# Side-chain changes in a minibinder against dual specificity protein phosphatase 23

The starting design was a 92-residue minibinder modelled against dual specificity protein phosphatase 23 from Digenea.

Target sequence: MTHPPANFSWVSKSVAGFAFPREKCELEYIVNDAQITHIITMCHEVPPNISDFRSVKHYHLPVEDLTAASLPVIQKAIEIIKEAEAKNEKVGVHCQLGRGRAGTILACYLAYKNNLDADDAIKELRRLRPKSIDDEQERAVKQYVKSINQL

Starting binder: GIHERFGGIYLYYNPDFPGYAPYVTGENPEVAEKVEKILKENNIEYDESPTIYYYEEPGEDEDSEETIEGDAVTFNVSKEKFEEVRELLKKQ

Co-folded model of the target and the binder:
Amino acid sequence: MTHPPANFSWVSKSVAGFAFPREKCELEYIVNDAQITHIITMCHEVPPNISDFRSVKHYHLPVEDLTAASLPVIQKAIEIIKEAEAKNEKVGVHCQLGRGRAGTILACYLAYKNNLDADDAIKELRRLRPKSIDDEQERAVKQYVKSINQL
Amino acid sequence: GIHERFGGIYLYYNPDFPGYAPYVTGENPEVAEKVEKILKENNIEYDESPTIYYYEEPGEDEDSEETIEGDAVTFNVSKEKFEEVRELLKKQ
Repeated sequence: MTHPPANFSWVSKSVAGFAFPREKCELEYIVNDAQITHIITMCHEVPPNISDFRSVKHYHLPVEDLTAASLPVIQKAIEIIKEAEAKNEKVGVHCQLGRGRAGTILACYLAYKNNLDADDAIKELRRLRPKSIDDEQERAVKQYVKSINQL
Repeated sequence: GIHERFGGIYLYYNPDFPGYAPYVTGENPEVAEKVEKILKENNIEYDESPTIYYYEEPGEDEDSEETIEGDAVTFNVSKEKFEEVRELLKKQ
């Protein structure tokens, strides 16, 4: 019997956020039920059963707890998502709680995907995923949106 | 948690995070091959997970960052073997 990891929700057809998938049955949900084939880990800890799921491409982009991801890390995460979406594949993004570090990536994705400014992307993310993103992480989203508006 | 980085090797262990196994990451294929060889030669049990690794280490000032990116392998080892693994790898 599978169940989702805590704080699991989709922010689009292709991209979900969730908390750290500690149990094998949570990874089974992610892979088999949600059909996620790309998992981005934003914390230093690696999900303990990930090696059993060879069909999943795992990406480890560790960010210190209670800090904001740097612009290059955000850009790398968004690049992963773009490449997966181009292949009609699904991506999961997580950290410990699925709120701050993962939320930063998810807000940036919403801004890119829906052509939103940073404030609107953050507002939309918080509507979908309550308690996401602190003040420092808001600044990181703003930096990302500024960077894509110069293209 | 406890983390160290040297010679393309990253080690991580957080004893306060129950159910979490310590790990060693070889940050590119050449380093990963060397790590696996050392683990095997010393009869260290491990699980290996290929991963695409992207890590930035903050420098001494806010504009200074060191980026490590590549096809990596993470080796999970038991908590009772972690210190032995750490010492073996630092001898390299």

The binder's fourth strand lay alongside a target strand, with I52 and Y54 making backbone hydrogen bonds to target H58 and H60. Nearby, aromatic side chains gathered around the target loop carrying H44 and E45, while binder E69 formed a salt bridge with target K76.

All structures, and all verdicts on whether binding rose, fell or held, were computed rather than measured. Each step mutated the template, meaning the best design so far. Residues belong to the binder unless marked as the target's.

## 1. Y20S + E48S

With Y20S + E48S, the modelled complex seemed more tightly bound. Loop residue Y20 had rested against target E45, which serine hardly reached. On strand 4, E48 had only grazed target S51 and R54, whereas S48 made a backbone hydrogen bond to that arginine. The new bond may have helped, but neither mutation could be credited alone. Both entered the template.

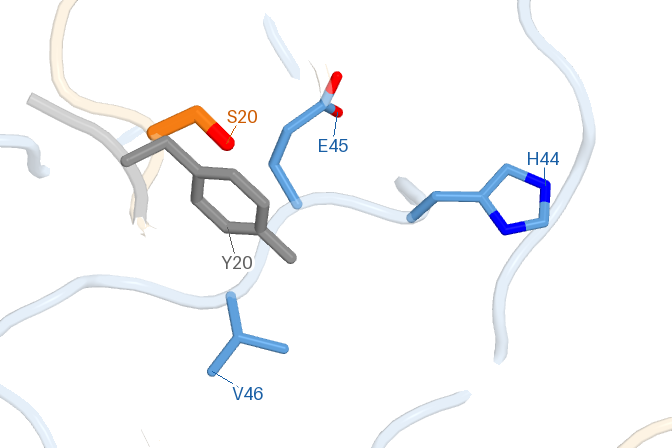
Y20S beside target H44, E45 and V46, with the old side chain gray, the new one orange and target residues blue. Dashes in these pictures mark polar contacts in a single prediction; the text goes by what most predictions agree on, which may be fewer bonds.

## 2. Y12N + S20K

Y12N + S20K appeared to leave predicted affinity far lower. Y12, on strand 2, had lain against target H44 and E45 and hydrogen-bonded to the latter, while S20 had made little contact. The variant could not be placed reliably and was dropped. Asparagine was plausibly too short to replace tyrosine, though lysine may have contributed.

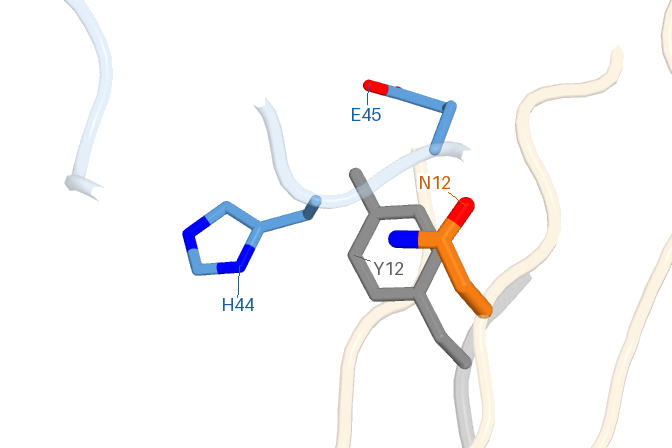
Y12N near target H44 and E45.

## 3. I52V + Y54R

With I52V + Y54R, computed binding came out much weaker than for the template. Besides pairing backbones, these strand 4 residues had supplied side-chain packing: I52 against target K57 and Y59, and Y54 against target L61, V73 and K76. No dependable pose emerged. Valine offers less nonpolar surface, and arginine would bring positive charge toward a lysine, so either could have been responsible.

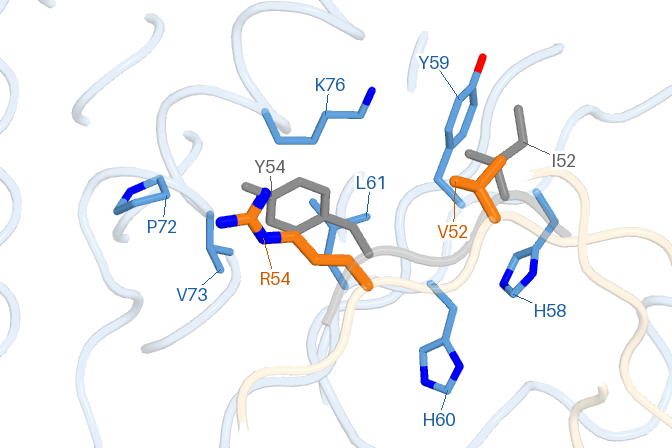
I52V + Y54R laid onto the earlier pose, near target Y59, L61, V73 and K76.

## 4. Y12L + Y55F

With Y12L + Y55F, the predicted complex seemed far more loosely bound. Leucine lacked the ring and hydroxyl that Y12 had presented to target H44 and E45. Phenylalanine kept the ring with which Y55, on strand 4, had met target P62. That made Y12L the likelier culprit, but the mutations were not separated and the variant's placement was uncertain.

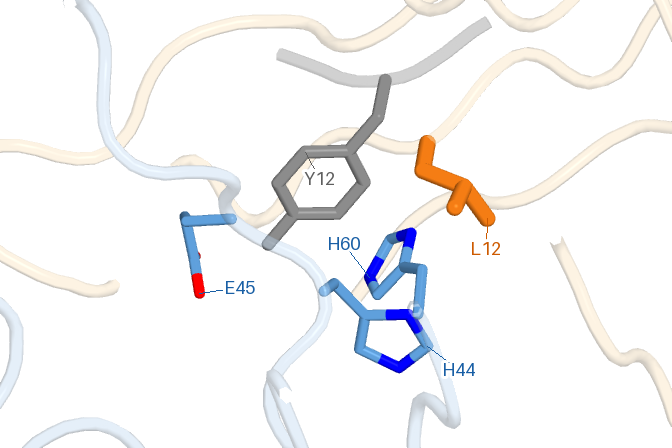
Y12L with target H44, E45 and H60.

## 5. P50A

P50A seemed to lower the computed affinity. The strand 4 proline had leaned on target R54, whereas alanine merely brushed target H58. The S48 backbone bond to target R54 also disappeared, suggesting that proline's rigid ring had both packed and held this stretch in shape.

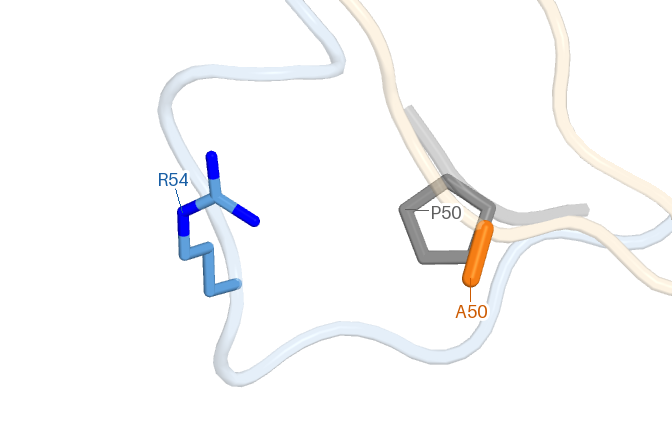
P50A next to target R54.

## 6. F17E + A21I

With F17E + A21I, predicted binding came out weaker than for the template. Loop residue F17 had nestled among target F20, R22, E45 and Q96; glutamate traded this for a salt bridge to target R22. In the same loop, I21 pressed on target P48, which alanine had scarcely reached. Y23 gained packing, while S48 lost its backbone bond. The gains apparently fell short, perhaps because exposed salt bridges compete with water.

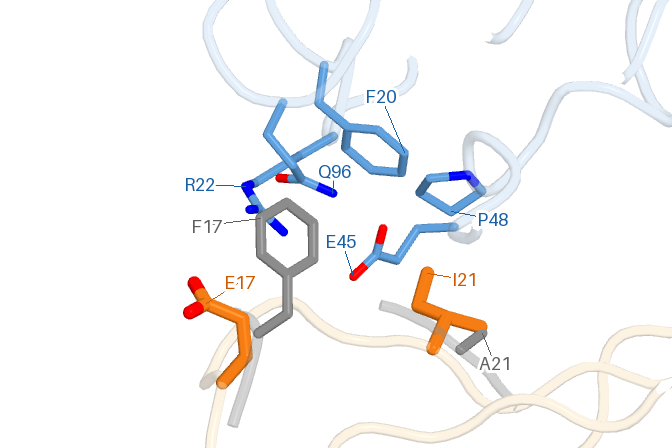
F17E + A21I among target F20, R22, E45, P48 and Q96.

## 7. Y23R

With Y23R, the modelled complex seemed much more loosely bound. On strand 3, tyrosine had hydrogen-bonded to the backbone of target H44 and covered target V46. The arginine variant had no trustworthy pose. A flexible, charged chain was probably a poor substitute for a ring that both packed and positioned a hydroxyl.

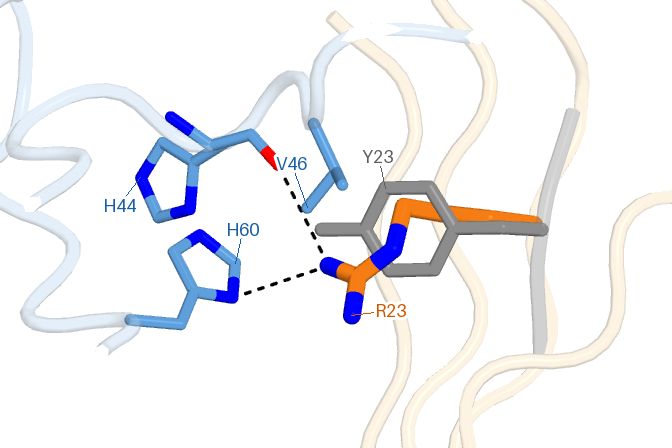
Y23R beside target H44, V46 and H60.

## 8. D47H

D47H appeared to leave predicted affinity lower. Both side chains at this strand 4 position only skimmed target S51, so direct contact explained little. Elsewhere, Y23 gained packing against target H60, but S48 lost its bond to target R54, hinting at an indirect effect.

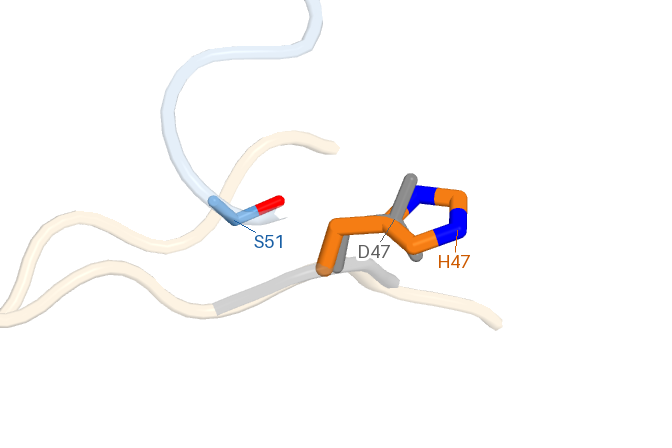
D47H near target S51.

## 9. E56R

With E56R, computed binding came out far weaker than for the template. E56, on strand 4, had hydrogen-bonded to target S70 and sat against target P72; afterwards, no reliable arrangement was found. Acidic side chains often suit the start of a helix, as here, so reversing the charge may have been costly.

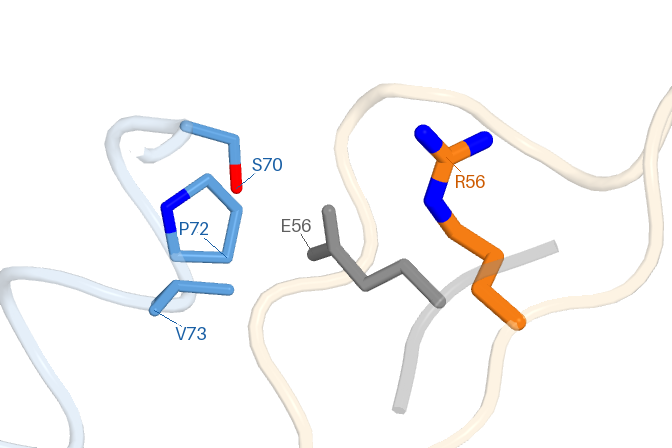
E56R laid onto the earlier pose, with target S70, P72 and V73.

## 10. P18E

With P18E, the predicted complex seemed more tightly bound. The loop proline had made a backbone hydrogen bond to target R22, whereas glutamate made only glancing contact with it. The contacts therefore did not explain the gain, although longer-range attraction between opposite charges was one possibility. P18E joined the template.

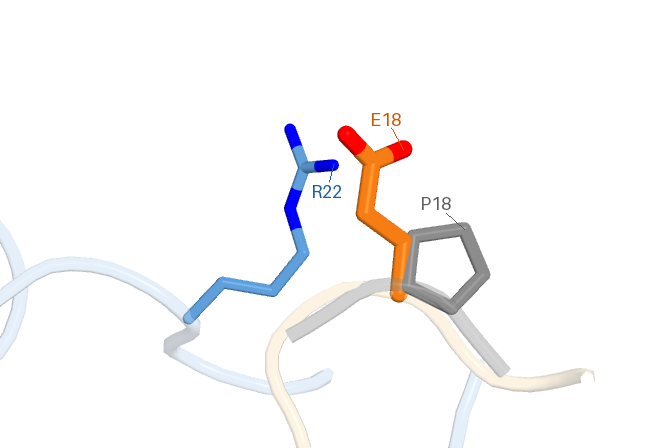
P18E beside target R22.

## 11. N14H

N14H seemed to leave modelled affinity far lower. This loop asparagine had hydrogen-bonded to target E45. Histidine hardly touched that glutamate, and S20 also lost the packing it had against it in the current template. The compact amide probably offered a bonding geometry that the ring could not match.

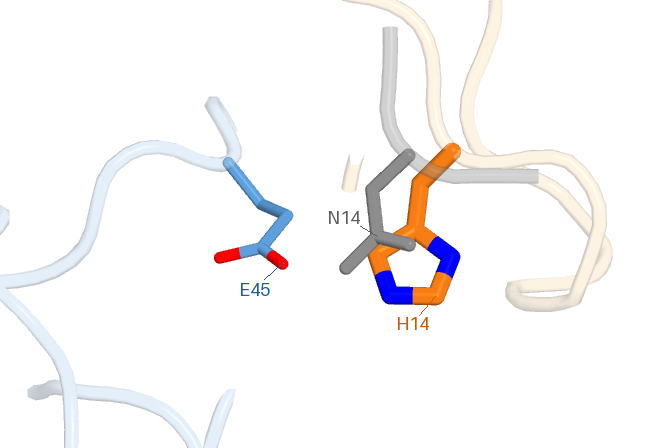
N14H next to target E45.

## 12. S20K

With S20K, predicted binding came out weaker than for the template. Serine had rested on target E45, but lysine found no lasting partner, despite its complementary charge. Y10 and Y23 gained packing, Y23 shifted its hydrogen bond from the backbone of target H44 to that of target V46, and S49 left target S51. The longer chain may have unsettled the fit. This milder loss suggested that Y12N had mattered in step 2.

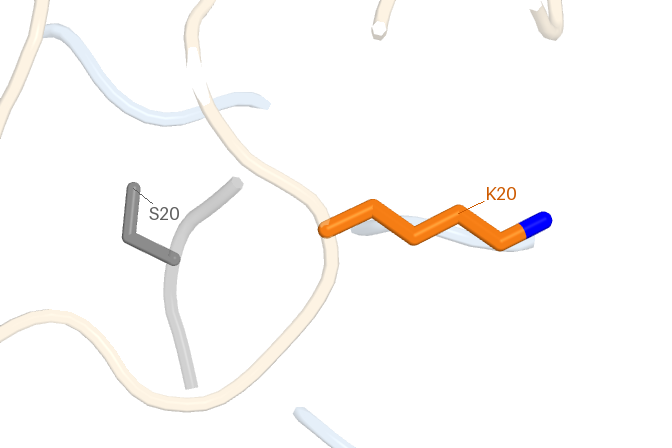
S20K, with the old binder laid onto the new pose.

## 13. D47L

With D47L, the computed complex seemed more loosely bound. Leucine, like aspartate, scarcely met target S51, while Y10 lost its hydrogen bond to target H44. Since histidine had also fared worse, aspartate may have helped through charge or local structure, but the contacts left this open.

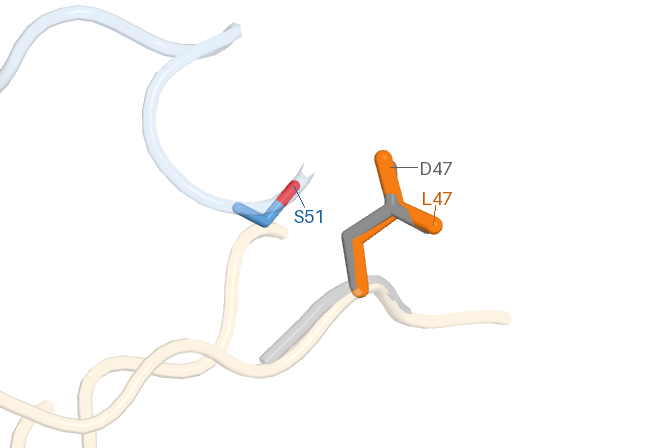
D47L near target S51.

## 14. N76F

N76F appeared to leave predicted affinity much higher. On strand 5, asparagine had only grazed target P48. Phenylalanine spread across target V46, P47, P48 and I50, and burying this nonpolar patch probably drove the gain. N14 also gained packing against target E45, and A21 against target P48. The mutation was carried forward.

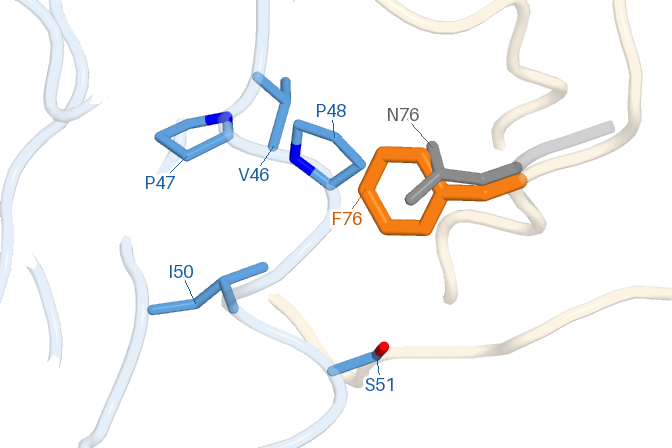
N76F with target V46, P47, P48, I50 and S51.

## 15. Y10L

With Y10L, modelled binding came out about equal to the template's. By now this strand 2 tyrosine only brushed target H44, and leucine made no consistent contact, so there was apparently little to lose. The template kept Y10.

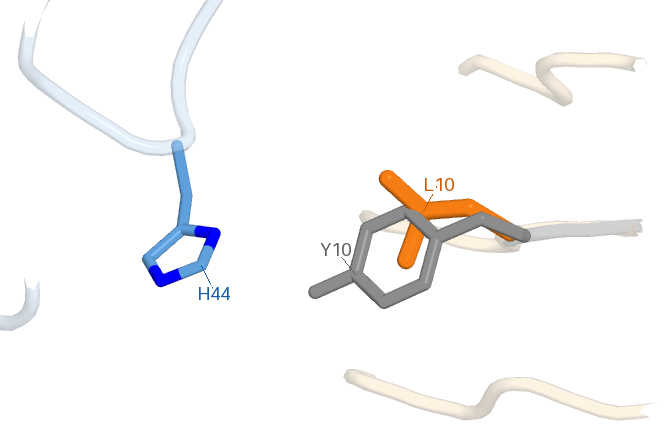
Y10L beside target H44.

## 16. F17Y

With F17Y, the predicted complex seemed more loosely bound. Tyrosine still met target E45 and Q96 but no longer target F20. N14 lost its packing on target E45, and E18 lost a backbone bond to target R22 that had reappeared in the template. The added hydroxyl may have displaced the ring and its loop.

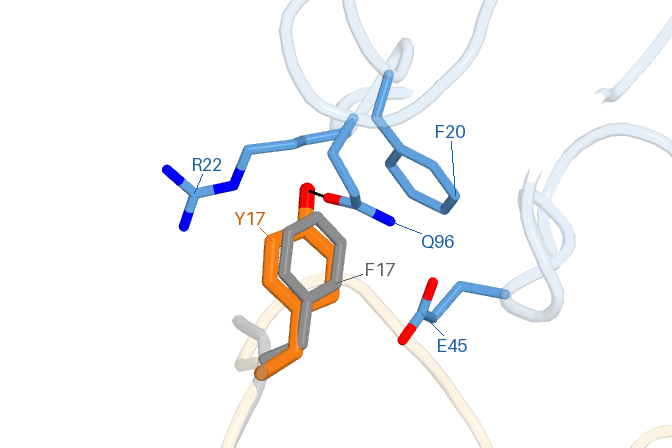
F17Y among target F20, R22, E45 and Q96.

## 17. Y12H + S20Y

Y12H + S20Y seemed to lower the computed affinity. H12 preserved the packing against target H44 and E45 but lost the hydrogen bond, while Y20 made fuller contact with target E45 than serine had. Keeping a ring at position 12 may explain why the loss was smaller than in steps 2 and 4, although each had a different accompanying mutation.

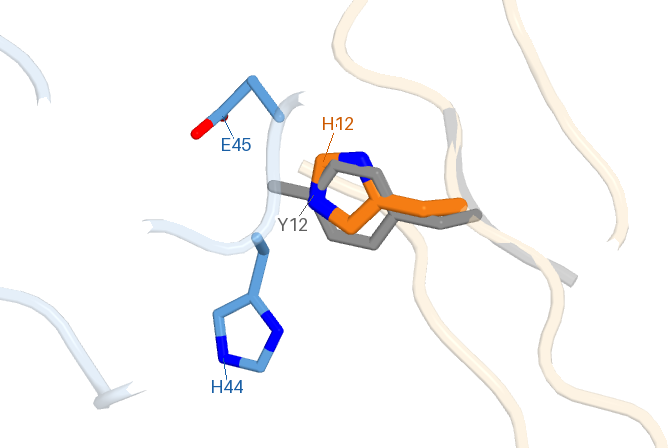
Y12H near target H44 and E45.

## The resulting design

The best design carried P18E + Y20S + E48S + N76F. It was predicted to bind far better than the start, with a confidently modelled interface.

Final binder: GIHERFGGIYLYYNPDFEGSAPYVTGENPEVAEKVEKILKENNIEYDSSPTIYYYEEPGEDEDSEETIEGDAVTFFVSKEKFEEVRELLKKQ

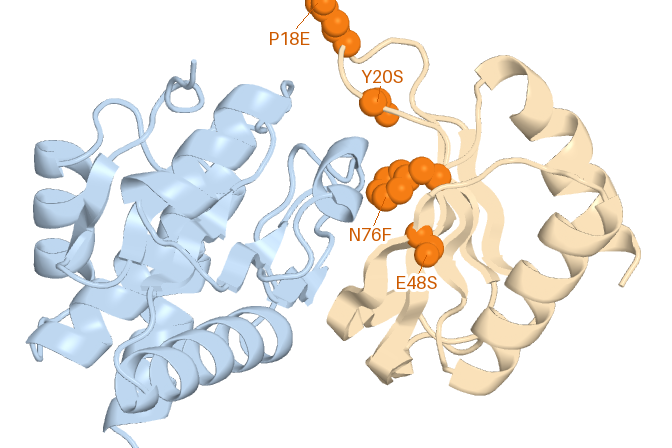
The whole final complex, with the target pale blue, the binder pale orange and side chains that differ from the start as orange spheres.

## What this target wants from a binder

The predictions favored a binder strand paired with target H58 and H60, carrying proline at 50, isoleucine at 52, tyrosine at 54 and glutamate at 56. Around target H44 and E45, they favored hydrogen-bonding tyrosines at 12 and 23, a small amide at 14 and phenylalanine at 17. The largest gain came from phenylalanine at 76, covering the target's nonpolar patch around P48.

At the margins, they preferred acidic residues at 18 and 47 and serines at 20 and 48, while position 10 tolerated leucine. Evidence for positions 12, 48, 52 and 54 came only from paired mutations.

The predictions argued against arginine at 23 or 56, lysine at 20, histidine at 14 and even an added hydroxyl at 17. They also cautioned against treating a residue with little contact, such as D47, as free to change.